The target is a sigma-70 family RNA polymerase sigma factor from Streptomyces bungoensis, possibly a single domain of it: MNEADIATLRPHPHTSMDECDDELIAALQTIPAGQRTVLVLRFFEDLSVEQTAAVLKTSTGNVKSQTSRGLEALRAALRTRPTKTT

The starting design is a three-helix minibinder of 65 residues: PPLSEEEIRAARRYLRFKAALDFGDNEEARRRVLRKLEEEKSPESAARPILRFFRRLLRIALGDA

The site is mostly helical. The binder's first helix faces the target's acidic Asp18, Asp21 and Asp22, its second crosses target Val40, Leu41 and Phe44, and its third lies along target Leu24, Phe43, Leu71 and Leu74. All structures and outcomes here are computed, so the effect of each mutation is a prediction and not a measurement. Throughout, mutated residues are the binder's and the partners they touch are the target's.

The first variant is R16K+F23L+S42T+P43I. In the first helix, Arg16 pairs with target Asp22 and touches Ile25, and Phe23 rests on Thr37 and Val40; Ser42 and Pro43 have no steady partner. It scores above the start and becomes the working design. Lys16 keeps arginine's contacts, while Leu23 lies against target Arg36 and makes a backbone hydrogen bond to Thr37. Thr42 and Ile43 stay clear of the target, and no single mutation can be credited.

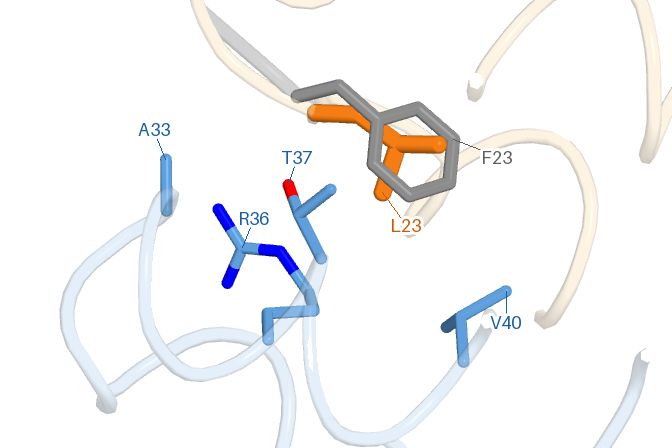
F23L beside target Ala33, Arg36, Thr37 and Val40, with the old side chain gray, the new one orange and the target blue. Only one of the repeated predictions is pictured each time, with dashes for its possible hydrogen bonds; a bond that most other predictions lack is treated as absent in the text.

N26D+K36E+L57A changes Asn26, a loop residue against target Thr37 and Leu56; Lys36, which lies on Phe44 and hydrogen-bonds to its backbone; and Leu57, among Leu24, Leu28 and Leu74. The variant scores far below the working design, with no reliable placement on the target. Alanine probably leaves a hydrophobic cavity, though the two new acids may also cost something.

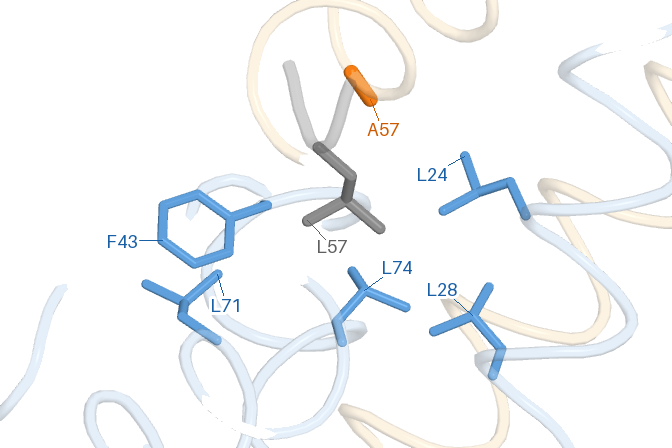
L57A laid onto the earlier pose, with target Leu24, Leu28, Phe43 and Leu74.

In A19S+E38R+A61V, Ala19 grazes target Gln29, Glu38 has no lasting contact, and Ala61 sits against Arg75 and Leu78. The result is level with the working design, which stays. Val61 touches target Leu71 and Arg75, with a backbone hydrogen bond to the latter, and the other two positions remain peripheral. There seems to be room for valine.

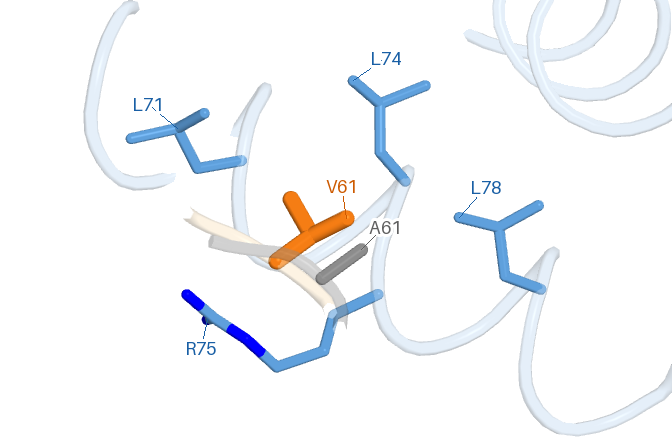
A61V with target Leu71, Leu74, Arg75 and Leu78.

F17W+D22K+F53Q+L57I alters Phe17, on target Phe44; Asp22, whose backbone bonds to Arg36; Phe53, against Leu39, Val40, Phe43 and Phe44; and Leu57 in its leucine cluster. This one falls far below the working design and has no dependable pose. Replacing an aromatic ring with a polar amide in so hydrophobic a spot is a likely cause, and branched isoleucine may fit poorly at 57.

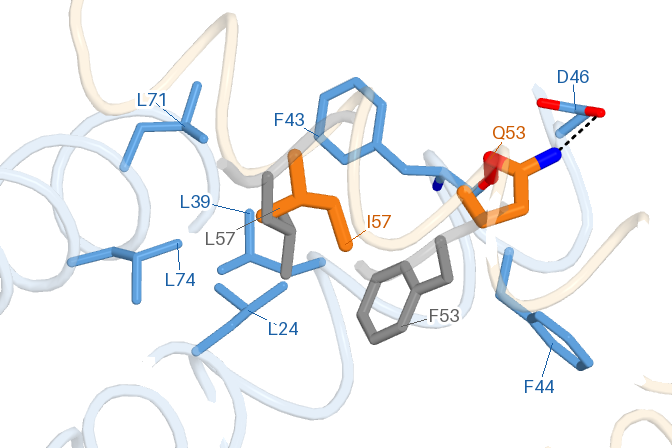
F53Q and L57I with target Leu24, Leu39, Phe43, Phe44 and Leu74.

Next comes N26I+L51Y+R56T+L62T. Asn26 touches target Thr37 and Leu56, Leu51 has no steady partner, and Leu62 brushes Arg79. Arg56 lies on target Phe43, hydrogen-bonds to its backbone and pairs with Asp46. The variant scores far below the working design, and its position is uncertain. Threonine is too short and lacks the charge to do arginine's three jobs, which may explain it.

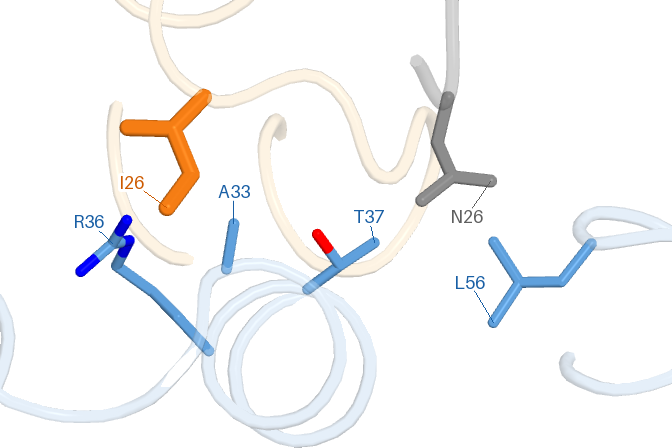
N26I laid onto the earlier pose, near target Thr37 and Leu56.

A20I+P49L+L58R replaces Ala20, touching only target Gln29; Pro49, on Phe44; and Leu58, on Leu24. It scores above the working design and takes its place. Ile20 spreads across target Ile25, Leu28, Gln29 and Arg36, apparently filling space that alanine left open. Leu49 stays on Phe44, and Arg58 keeps Leu24 while adding a salt bridge to Glu23.

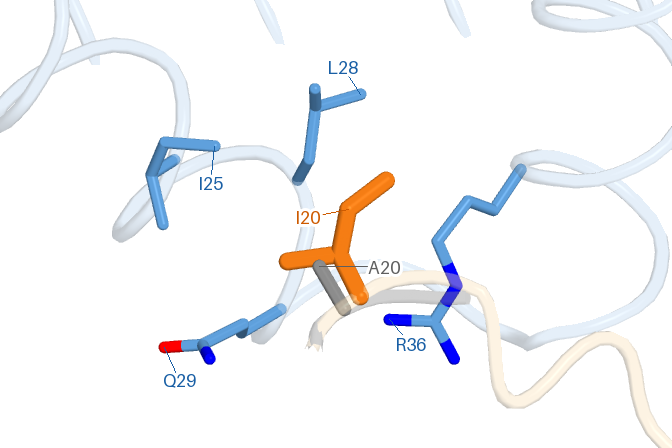
A20I with target Ile25, Leu28, Gln29 and Arg36.

A10I+I20A+L49K takes Ile20 out of that patch and changes Leu49, on target Phe44, along with the non-contacting Ala10. The variant comes in below the working design. Ala20 again reaches only Gln29, whereas Lys49 still lies on Phe44 and Ile10 finds no partner. That points to the lost packing at 20, without isolating it.

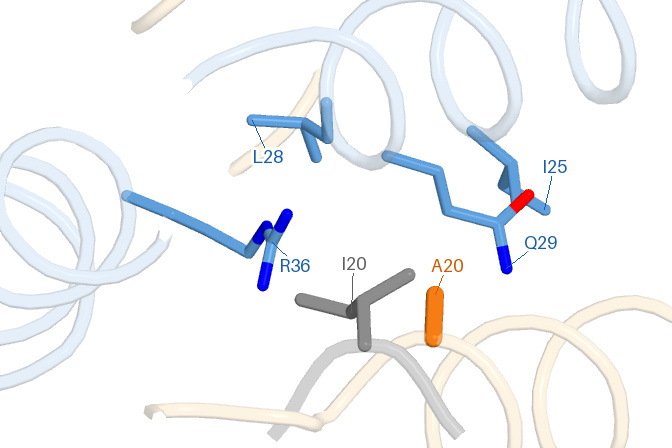
I20A with target Ile25, Leu28, Gln29 and Arg36.

In K36P+L37K+L51Y+L62E, Lys36 and Leu37 both cover target Phe44, Leu51 skims Asp21, and Leu62 rests on Leu78. It scores far below the working design. Lys37 pairs with target Glu45 and Tyr51 reaches Met17, but Pro36 and Glu62 touch nothing steadily, and binder Arg58 loses its salt bridge. Uncovering hydrophobic surface probably hurts, as may a proline within the second helix.

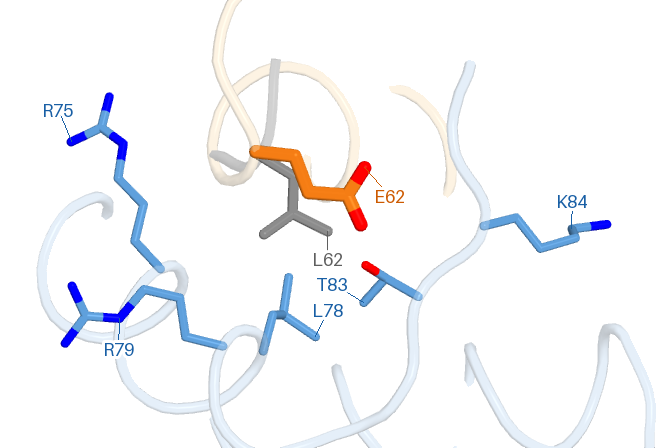
L62E near target Arg75, Leu78 and Arg79.

L23F+R30K+A61V involves Leu23, on target Arg36 and Thr37; Arg30, with no steady contact; and Ala61, on Leu74 and Arg75. Its score matches the working design, so nothing is carried forward. Phe23 returns to Thr37 and Val40, Lys30 stays free, and Val61 adds Leu71 and a backbone bond to Arg75. The leucine at 23 therefore looks dispensable.

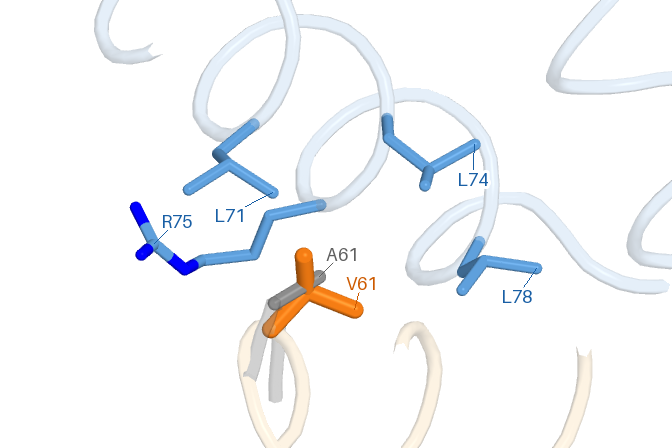
A61V among target Leu71, Leu74, Arg75 and Leu78.

A29Y+R32K+F54R changes Ala29, on target Leu41; Arg32, on Val55; and Phe54, on Asp21, Leu24 and Ile25. This variant scores below the working design. Tyr29 extends to target Thr37 and Val40, and Lys32 shifts to Leu47. Arg54 gains a salt bridge to Asp21 but lets go of Ile25, and binder Arg58 parts from target Glu23. The new ion pair may be poor compensation for an aromatic ring.

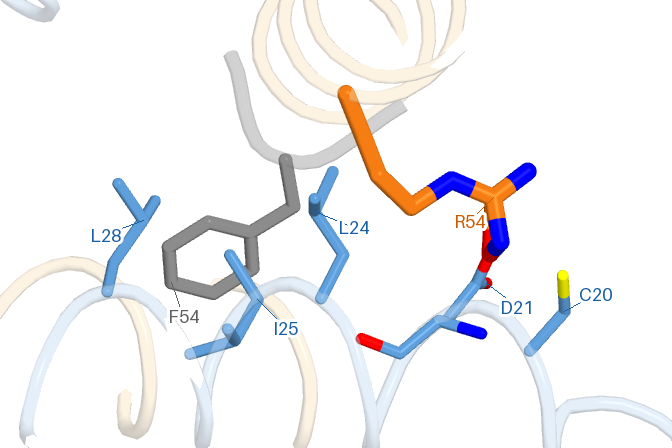
F54R with target Asp21, Leu24 and Ile25.

With R13E+V33I+L37E, the residues replaced are Arg13, paired with target Asp21; Val33, against Val40, Phe44 and Glu45; and Leu37, on Phe44. The score drops below the working design. Glu13 now sits close to target Asp21 and Asp22, Ile33 keeps only Val40 and Phe44, and Glu37 loses contact. Charge repulsion and a less covered Phe44 are both plausible causes.

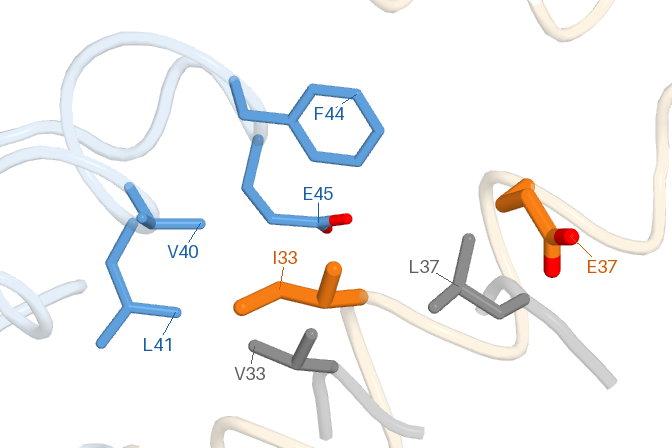
V33I and L37E with target Val40, Phe44 and Glu45.

D22E+A29E+R58H alters Asp22, just touching target Arg36; Ala29, on Leu41; and Arg58, on Glu23 and Leu24. It scores on a par with the working design and is not kept. Binder Glu22 makes no steady contact, Glu29 adds Val40 and a hydrogen bond to Thr37, and His58 lies on Leu24 and Leu78. Either the salt bridge at 58 matters little or these gains offset its loss.

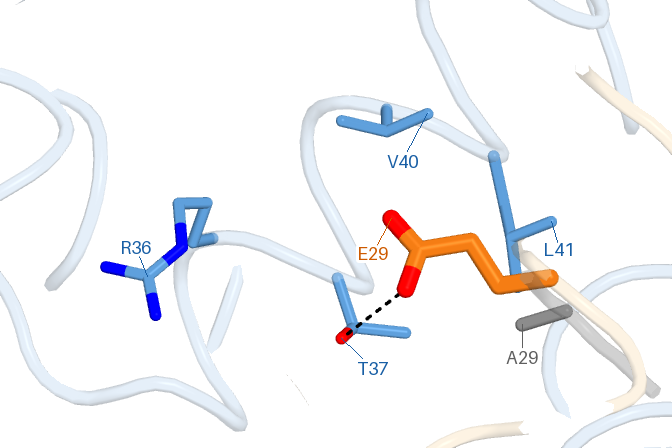
A29E with target Thr37, Val40 and Leu41.

In R9H+L23N+A29Y+K36N, Arg9 pairs with target Asp18, Leu23 touches Arg36 and Thr37, Ala29 touches Leu41, and Lys36 lies on Phe44. The score is essentially unchanged, and the working design stands. His9 hydrogen-bonds to Asp18 and Asn36 to Glu45, while Asn23 only grazes Ala33. Tyr29 covers Thr37, Val40 and Leu41, perhaps making up for the retreat at 23.

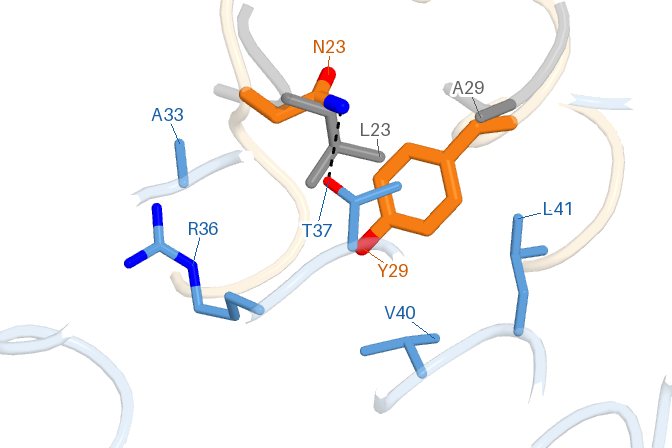
A29Y and L23N with target Ala33, Thr37, Val40 and Leu41.

I20Q+L23Y+R32A+R58I changes Ile20 in its patch around target Ile25 and Leu28; Leu23, on Arg36 and Thr37; Arg32, on Val55; and Arg58, on Glu23 and Leu24. It lands far below the working design, with no trustworthy pose. Glutamine may suit the hydrophobic patch badly, but contacts are at stake on all three helices.

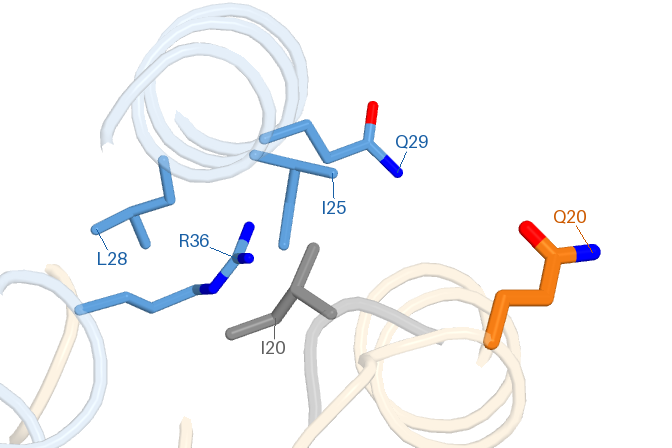
I20Q laid onto the earlier pose, with target Ile25, Leu28, Gln29 and Arg36.

L23F+T42I+R52A+R58L replaces Leu23, on target Arg36 and Thr37; the non-contacting Thr42; and Arg52 and Arg58, paired with Asp46 and Glu23 respectively. The variant scores far below the working design and cannot be placed with confidence. Phe23 and Leu58 were both accommodated earlier, so removing two salt bridges together is a reasonable suspect, although the loop mutation could contribute.

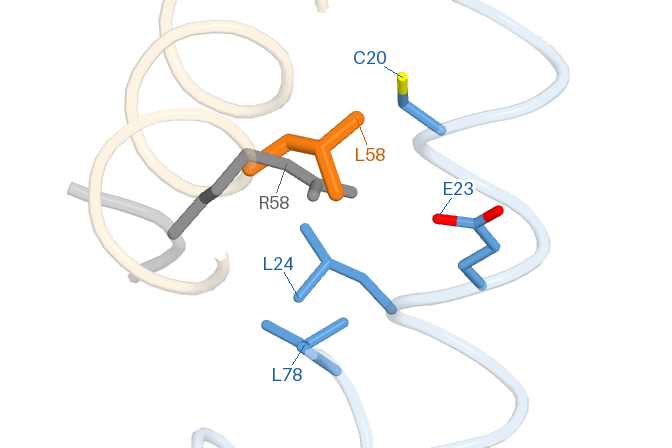
R58L laid onto the earlier pose, near target Glu23, Leu24 and Leu78.

L23F+L37F+L51Q+R56H again changes Leu23, on target Arg36 and Thr37, together with Leu37, on Phe44; Leu51, skimming Asp21; and Arg56, on Phe43 and Asp46. It scores below the working design. Phe23 takes up Thr37 and Val40, Phe37 keeps Phe44, and Gln51 is free. His56 still touches Phe43 but loses both the backbone hydrogen bond and the salt bridge, the likeliest cost.

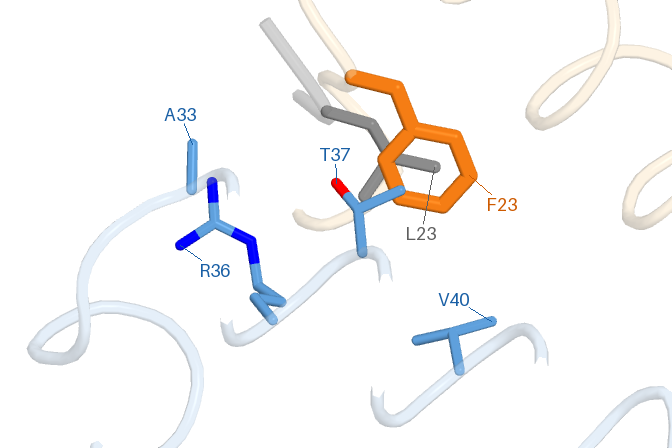
L23F with target Arg36, Thr37 and Val40.

In L49Y+L57Y+R58W+D64L, Leu49 rests on target Phe44, Leu57 sits among Leu28, Leu39, Phe43 and Leu74, Arg58 meets Glu23 and Leu24, and Asp64 brushes Arg75. The score is far below the working design, and no convincing pose emerges. Three large rings may overcrowd the third helix's face, particularly where 57 is enclosed.

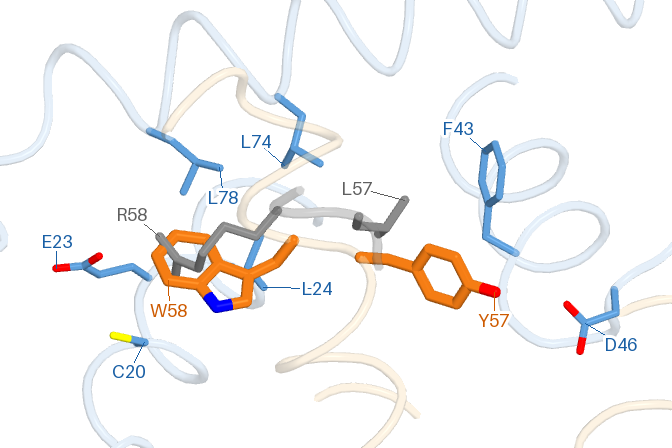
L57Y and R58W laid onto the earlier pose, with target Glu23, Leu24, Phe43 and Leu74.

R32Y+R56S+L57D replaces Arg32, on target Val55; Arg56, on Phe43 and Asp46; and Leu57 in its hydrophobic pocket. This scores far below the working design, without a reliable pose. Burying an aspartate among leucines should be costly, and serine is unlikely to reach the partners of Arg56.

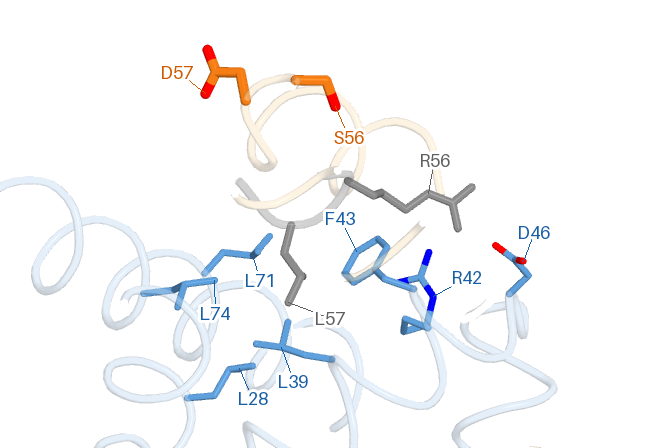
L57D and R56S laid onto the earlier pose, with target Leu28, Phe43, Asp46 and Leu74.

V33S+L37M+E38R lies wholly in the second helix, where Val33 touches target Val40, Phe44 and Glu45, Leu37 touches Phe44, and Glu38 is free. It scores above the working design and replaces it. Ser33 and Met37 both stay on Phe44, and the serine hydrogen-bonds to Glu45. Arg38 pairs with target Glu3, a contact it did not make in its earlier variant. Binder Asp25 also gains hydrogen bonds to target Thr37 and the Gly34 backbone. Adding polar bonds while keeping Phe44 covered probably explains the gain.

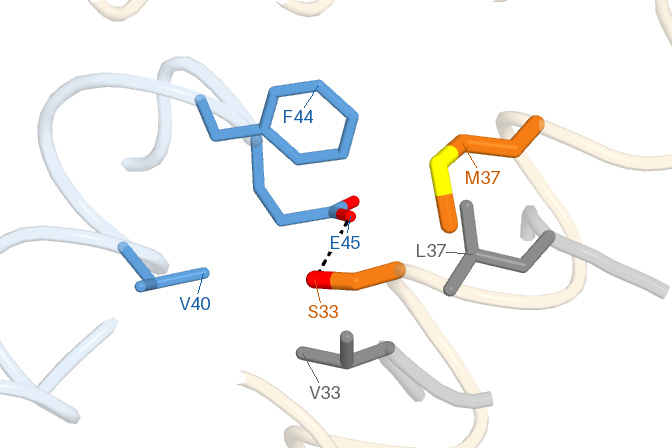
V33S and L37M with target Val40, Phe44 and Glu45.

The best design carries R16K+A20I+F23L+V33S+L37M+E38R+S42T+P43I+P49L+L58R, scores far above the start, and has a confidently predicted interface: PPLSEEEIRAARRYLKFKAILDLGDNEEARRRSLRKMREEKTIESAARLILRFFRRLRRIALGDA

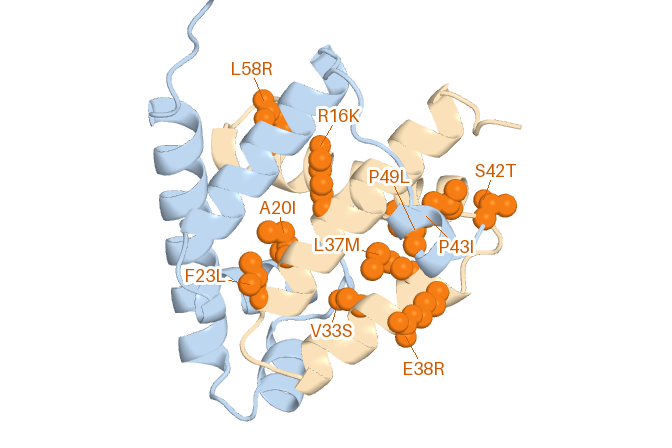
The final complex, with the target pale blue, the binder pale orange and the side chains that differ from the start as orange spheres.

The predictions favor a hydrophobic centre with charged partners around it, though no mutation was tested alone. On the binder's third helix, that means Phe53 against target Leu39, Val40, Phe43 and Phe44, Phe54 on Leu24 and Ile25, and Leu57 against Leu28, Phe43 and Leu74. Every variant changing Leu57 scores far lower, whether the replacement is smaller, branched, aromatic or acidic. Binder position 20 does best with isoleucine, and 37 with a flexible hydrophobic side chain, leucine or methionine, over target Phe44.

Around that centre, the target's acids favor positive residues: binder Arg13 for Asp21, Lys16 or arginine for Asp22, Arg58 for Glu23, and Arg52 and Arg56 for Asp46. Arg56, which also bonds to the backbone of target Phe43, has no successful substitute here. Serine at 33 offers hydrogen bonds to target Glu45, while binder positions 23, 29 and 61 allow some variety. The predictions argue against acids facing the acidic patch, polar or charged residues in the hydrophobic centre, proline within the second helix, and crowding the third helix with large rings.